Side-chain chemistry of a minibinder for a putative bacterial N-acetyltransferase

The site on this putative bacterial N-acetyltransferase posed a mixed chemical problem. Across strands, a helix and neighbouring loops, it set hydrophobic side chains among charges and exposed backbone, and a partner covering such a surface has to compensate the polar groups for the water they lose.

The target sequence was: MADKSVHGDAMRIDYAVEPELSADAFIDVLERSGLAERRPVGDRPRVEAMLRNAGLIVTARADGRLVGVARSITDFVYCCYLSDLAVDRALQGRGIGKELMRRTRDAMGPGTMCLLLSAPKAVSFYEQAGLTRHGQAFLFTDLD

The starting minibinder, 64 residues long, met the site with two helices and had this sequence: MTQRERNIEIVIRYYLRRIRINKKLKKTTSDPEAAERAIKHFQEILKRYLKENGLDYEEVIRRH

Modelled complex:
């Protein structure tokens, strides 16, 4: 039984792995974080496919309410792409995003390469969290 | 069982599965030292997770 205390447990953040996170919960936290502007939240079948095909979904919950999520594509042993990192705006600046990244990294075998693409406004956050810029990324859509 | 308790169980089984996979890999891989490092890594992460949640590592292992 979790013990509630005025002195220590008023805002406890529980971190977990939730492979069956619902599309409703995912969309809701994306909207509360501002990341929804860069994701296809209006296309529910596509969001459901994104969740179904994810290799790892790490969550942060405050008193049961979803307040952060990290969704990654990974083989667990060689590469991991952190596609969505979202934290409720009301709770940003409290280390939740960094902890979600740490738990994502922890879930991978040692030596797994973990990559993400930063939104322009988030670059300083990732640098302050200790991530190294990687200037050799390439994007392709058509090579015919 | 509460949602929190179910989520904790999911995490426990996730890390136990990672440990089991690497123990099997250690027997066949060309780099058994890497597999051993992975085993130790996941054991340490699971121990830390259980401590954060007030659970006893040895009891959890015994249950699973």

Every structure here was computed, and every statement about binding was inferred from those models without any measurement. Each candidate was made by mutating the best design so far, the baseline, and was compared with it.

The first candidate changed tyrosine 14 to tryptophan and phenylalanine 42 to valine, and it was predicted to bind far worse. On the binder's first helix, Tyr14 had rested against the target's Leu56, Phe76 and Ala107, hydrogen bonding to the Ala107 backbone. On the second, Phe42 had covered target Met108 and Gly109. The variant could not be placed reliably, and either the enlarged ring or the missing one could have been responsible.

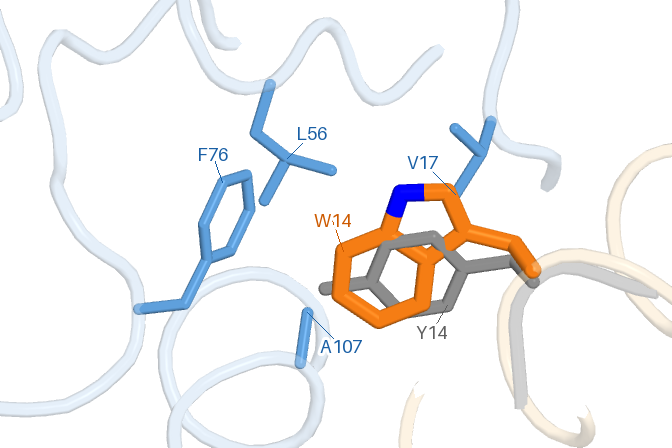
Tyrosine 14 to tryptophan is overlaid on the baseline pose, with the old side chain gray, the new one orange, and target Val17, Leu56, Phe76 and Ala107 blue. In every panel, a dashed line is a polar contact in that particular model; the text counts only contacts that most of the models share.

Mutating glutamine 3 to glutamate sent computed binding sharply down. Gln3, early in the first helix, had only grazed the target's Arg61 and Gly64, yet the variant had no dependable binding mode. Such slight contacts did not explain the result.

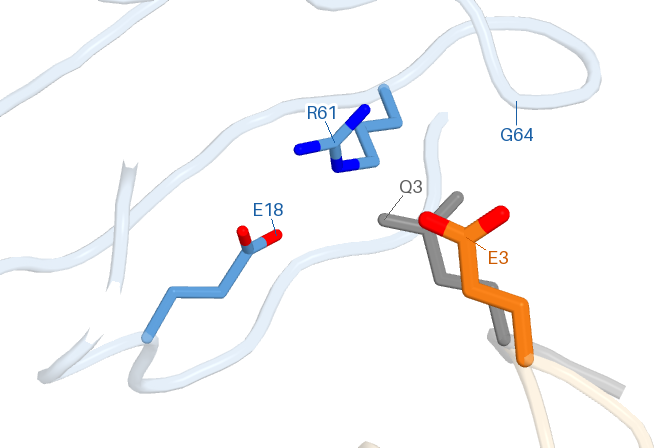
Glutamine 3 to glutamate is shown with target Glu18, Arg61 and Gly64.

Alanine 34 to arginine, on the second helix, came out ahead in the prediction. The alanine had made no consistent contact, whereas arginine hydrogen bonded to the backbone of target Pro110. A long side chain presumably reached a loop that a methyl group could not. This candidate became the baseline.

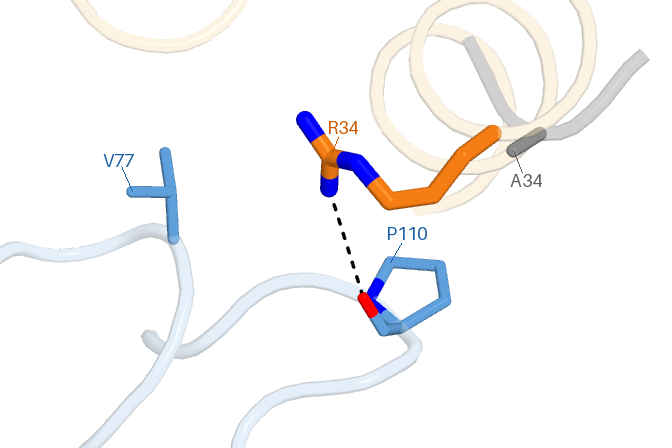
Alanine 34 to arginine is shown with target Val77 and Pro110.

Arginine 18 to tyrosine together with arginine 34 to tryptophan ranked far worse. The binder's Arg18, on the first helix, had lain against target Phe76, and its Arg34 had supplied the new backbone bond. Exchanging flexible cations for rigid aromatics left no convincing complex, and the two effects could not be separated.

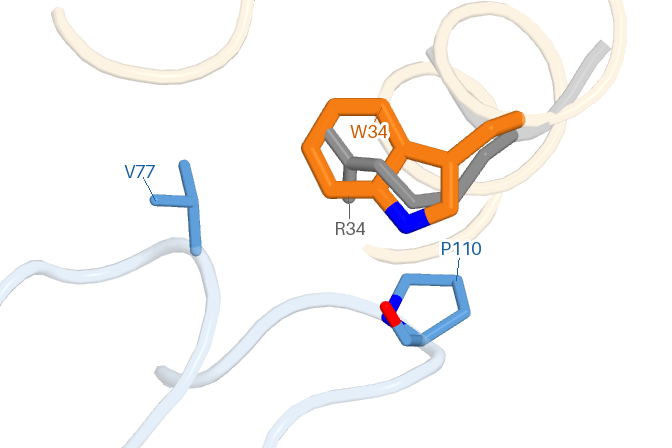
Arginine 34 to tryptophan is overlaid on the baseline pose near target Val77 and Pro110.

With tyrosine 15 changed to phenylalanine, the design was predicted to bind worse. Both rings packed from the first helix against target Ala107, so the contacts did not reveal why the hydroxyl mattered.

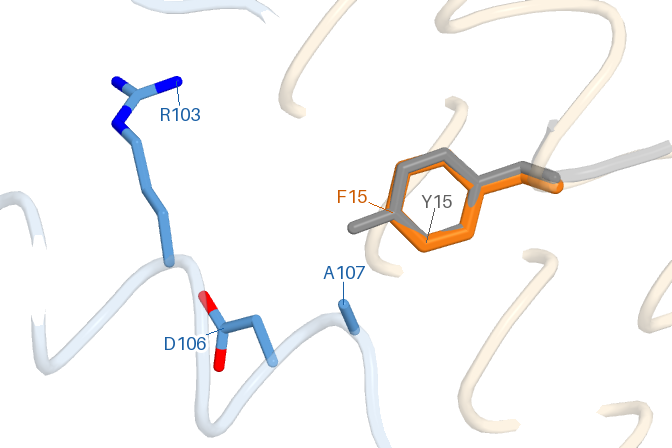
Tyrosine 15 to phenylalanine is shown with target Arg103, Asp106 and Ala107.

The next candidate paired valine 11 to isoleucine with tyrosine 49 to leucine and came out behind in the prediction. Ile11, on the first helix, kept valine's packing on target Ala16 and Val17, but Leu49, on the second, could not replace tyrosine's hydrogen bond to the backbone of target Tyr15. Elsewhere, binder Asn7 lost target Glu18, and binder Arg34 lost its bond to target Pro110, which binder Arg37 now touched. The missing polar contacts were a plausible cause, though neither mutation was isolated.

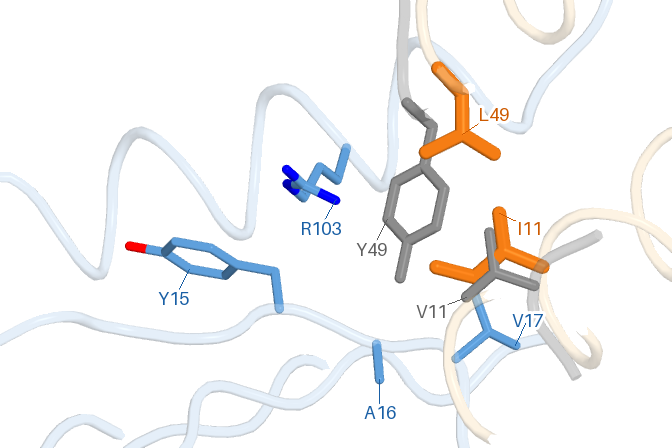
Valine 11 to isoleucine and tyrosine 49 to leucine appear with target Tyr15, Ala16, Val17 and Arg103.

Phenylalanine 42 to lysine brought computed binding down steeply. The ring had packed against the target's Met108 and Gly109, and without it no trustworthy pose emerged. Lysine probably both removed a flat packing surface and put a charge where water was scarce.

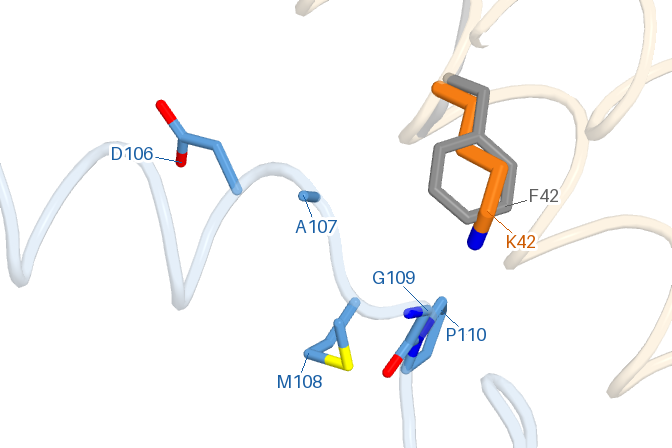
Phenylalanine 42 to lysine is overlaid on the baseline pose beside target Asp106 through Pro110.

Shortening glutamate 52 to aspartate ranked far worse. Glu52, on the second helix, had formed a salt bridge with target Arg103, and the variant could not be positioned with any certainty. Since the charge was unchanged, reach or geometry seemed the likely problem.

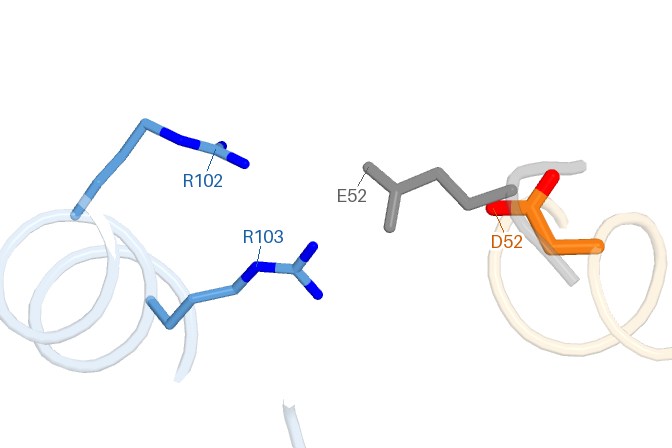
Glutamate 52 to aspartate is shown with target Arg102 and Arg103.

Alanine 38 to leucine, on the second helix, left computed binding about level. Leucine extended alanine's packing on target Pro110 to Gly109. The binder's Arg18 gained a backbone bond to target Phe76, its Arg34 switched from target Pro110 to Val77, and its His41 traded a bond to target Met108 for packing on Gly109. Gains and losses apparently cancelled, and the baseline kept alanine.

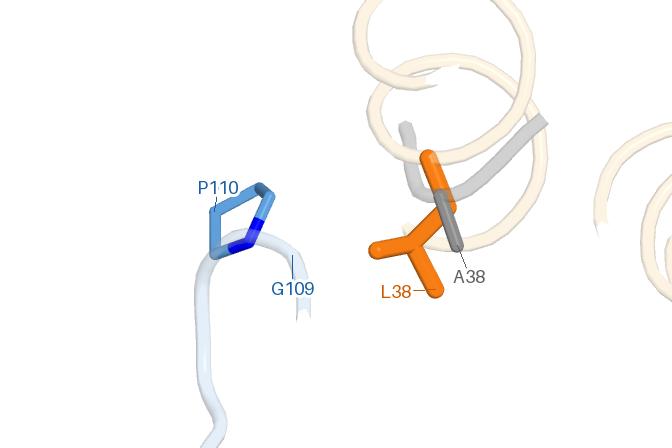
Alanine 38 to leucine is shown with target Gly109 and Pro110.

A candidate combining asparagine 7 to phenylalanine with tyrosine 15 to tryptophan fell far behind in the prediction. On the binder's first helix, Asn7 had packed on target Ala16 and Glu18 and hydrogen bonded to the latter, while its Tyr15 had touched target Ala107. No reliable complex remained to show whether the lost donor or the added bulk was at fault.

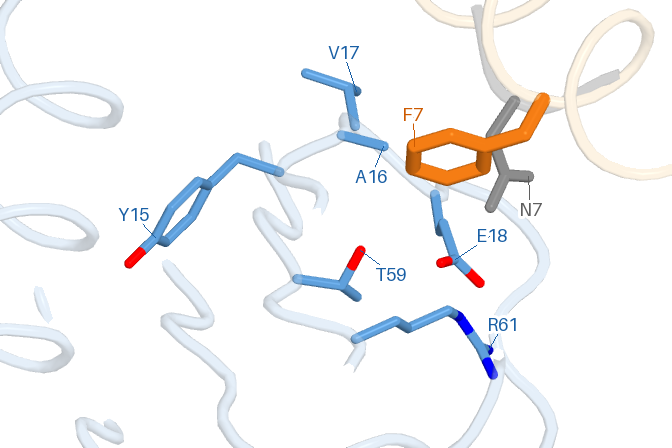
Asparagine 7 to phenylalanine is overlaid on the baseline pose near target Ala16, Val17 and Glu18.

Valine 11 to threonine was predicted to bind far better. Valine had simply packed on target Ala16 and Val17. Threonine, nearly the same shape, still packed on Val17 and also hydrogen bonded to its backbone, probably satisfying a polar group on the strand that valine could only cover. The binder's Tyr14, Arg34 and Phe42 gained contacts with target Val17, Val77 and Ala107 respectively, while its Asn7 and His41 lost packing on target Ala16 and Pro110. Thr11 joined Arg34 in the baseline.

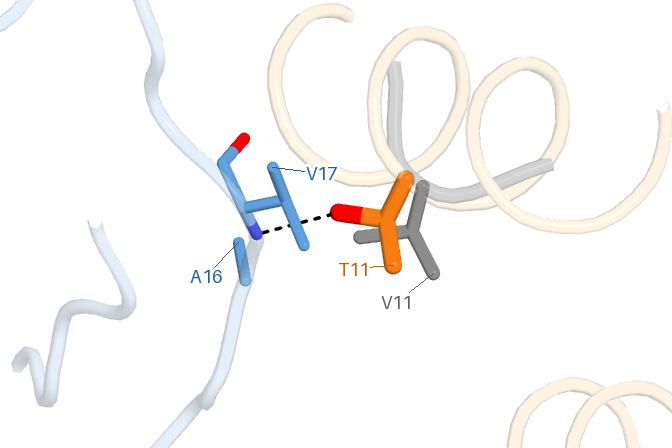
Valine 11 to threonine is shown with target Ala16 and Val17.

Arginine 48 to methionine was predicted to be harmless. This second-helix arginine had formed a salt bridge with target Asp106 but also sat near the positive target Arg102, which methionine merely brushed. Losing an attraction and a repulsion together may have balanced out. The mutation was not retained.

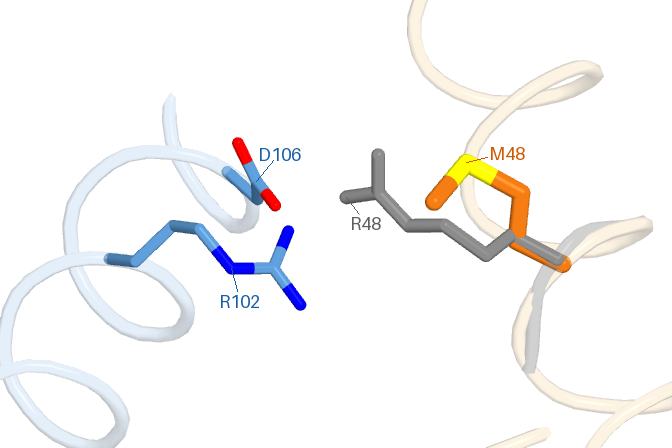
Arginine 48 to methionine is shown with target Arg102 and Asp106.

When arginine 4 to isoleucine was combined with histidine 41 to methionine, computed binding went far down. Ile4, on the first helix, gave up the salt bridge to target Asp14 and scarcely reached the surface. His41, on the second, had hydrogen bonded to the backbone of target Asp106 and Met108, whereas Met41 only packed on target Gly109 and Pro110. Either loss of polar pairing could have contributed.

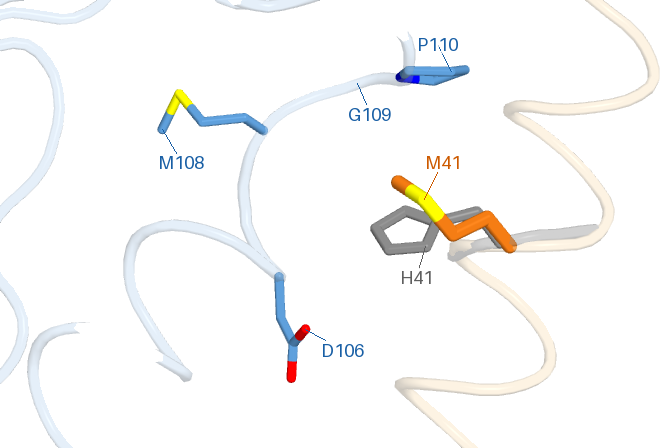
Histidine 41 to methionine is shown with target Asp106, Met108, Gly109 and Pro110.

Isoleucine 10 to serine with tyrosine 14 to phenylalanine, both on the first helix, ranked better. Ser10 exchanged packing on target Pro19 for a hydrogen bond to the backbone of target Val17. Phe14 lost the bond to target Ala107 but stayed against Val17, Leu56, Phe76 and Ala107, a nonpolar patch that should suit a plain ring. The credit could not be divided, and both mutations entered the baseline.

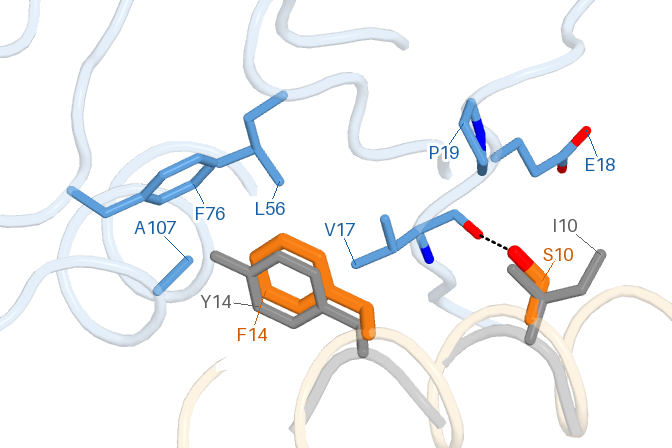
Tyrosine 14 to phenylalanine and isoleucine 10 to serine appear with target Val17, Pro19, Leu56, Phe76 and Ala107.

Trimming isoleucine 45 to alanine hardly moved computed binding. Packing from the second helix on target Asp106 dwindled, and binder Tyr15 lost contact with target Ala107, suggesting that neither contact contributed much here. Isoleucine stayed.

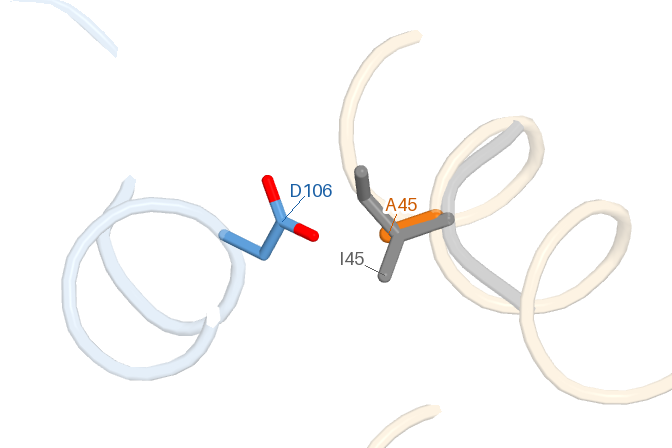
Isoleucine 45 to alanine is shown with target Asp106.

Lysine 23 to glutamate plus phenylalanine 42 to tyrosine came out level in the prediction. Position 23, on the first helix, made no lasting target contact with either charge. Tyr42 kept the packing on target Ala107 and Met108 and hydrogen bonded to the backbone of Ala107 and Gly109. Neither mutation was adopted.

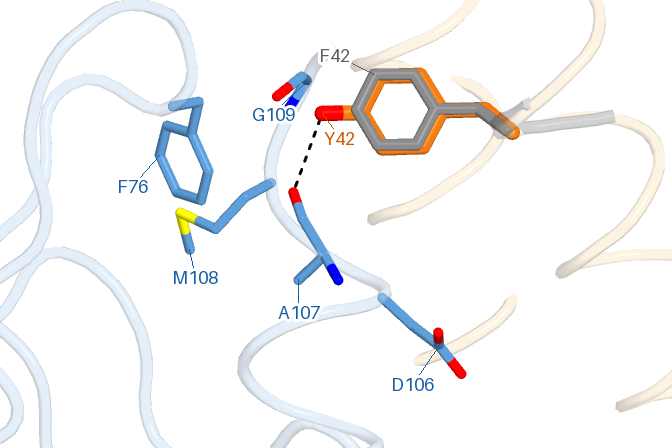
Phenylalanine 42 to tyrosine, from the paired mutations, is shown with target Phe76 and Asp106 through Gly109.

On its own, phenylalanine 42 to tyrosine also ranked about the same as the baseline. It made the same backbone bonds, which perhaps only repaid the cost of stripping water from the hydroxyl. Phenylalanine remained.

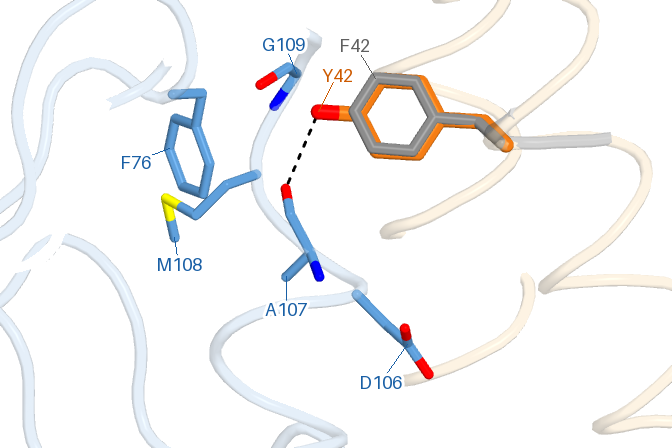
Phenylalanine 42 to tyrosine alone is shown with target Phe76 and Asp106 through Gly109.

Histidine 41 to isoleucine together with glutamate 52 to tyrosine was predicted to be very harmful. Isoleucine could not make histidine's hydrogen bonds to the backbone of target Asp106 and Met108, and tyrosine lacked the charge that had paired with target Arg103. The variant found no credible position on the target, and either loss might have been enough.

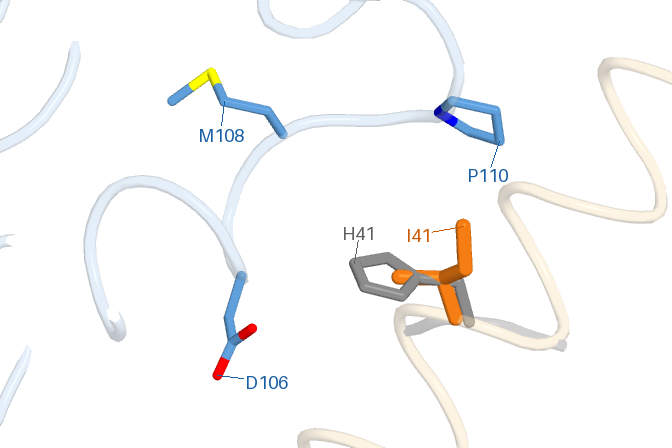
Histidine 41 to isoleucine is overlaid on the baseline pose near target Asp106, Met108 and Pro110.

Changing arginine 34 to lysine was predicted to be neutral. Lysine packed on target Pro110 instead of bonding to its backbone, so a long, flexible cation may have mattered more than that particular bond. The baseline kept arginine.

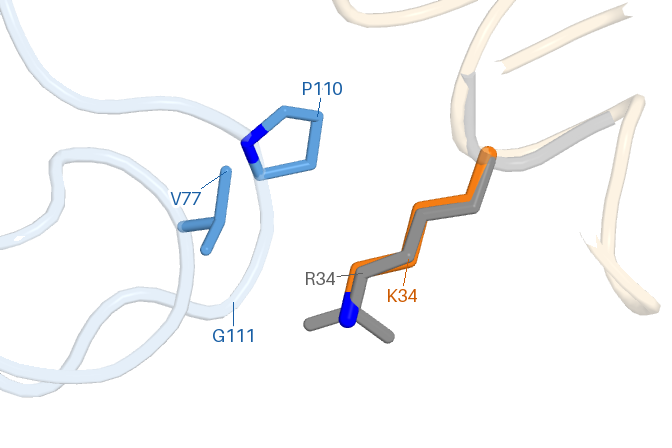
Arginine 34 to lysine is shown with target Val77, Pro110 and Gly111.

The best design overall carried isoleucine 10 to serine, valine 11 to threonine, tyrosine 14 to phenylalanine and alanine 34 to arginine. It ranked far better than the start, with a confidently predicted interface, and had this sequence: MTQRERNIESTIRFYLRRIRINKKLKKTTSDPERAERAIKHFQEILKRYLKENGLDYEEVIRRH

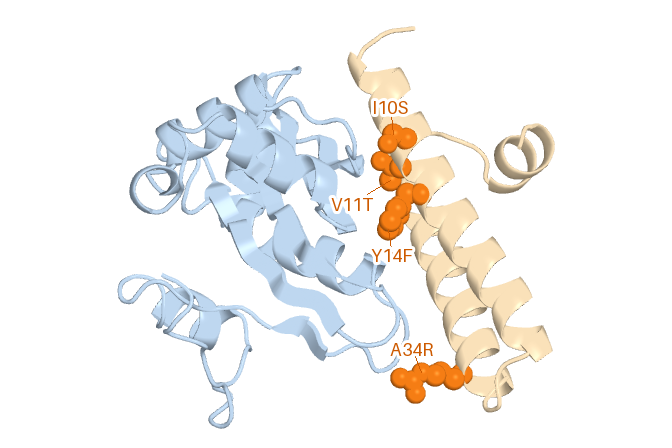
The whole final complex is shown with the target pale blue, the binder pale orange, and side chains that differ from the start as orange spheres.

Against this target, the predictions favored a binder that offered polar partners to exposed backbone and rings to the nonpolar patches. On the first helix, the clearest preference was threonine at 11, bonded to the backbone of target Val17. Serine at 10 on the same backbone and phenylalanine at 14 against target Leu56 and Phe76 were favored as a pair, and tyrosine was preferred at 15. The second helix did best with a long cation at 34 reaching target Pro110, phenylalanine or tyrosine at 42 over target Met108, and glutamate at 52 facing target Arg103. The binder's Arg4, Asn7, Arg18, His41 and Tyr49 also looked worth keeping, though each was replaced only alongside another mutation. Positions 23, 38, 45 and 48 tolerated the changes tried.

The predictions disfavored glutamate at 3, phenylalanine at 15, lysine at 42 and a shorter acid at 52. Less specifically, they also went against paired mutations that introduced tryptophan or replaced the polar side chains at 4, 7, 41 or 49 with nonpolar ones.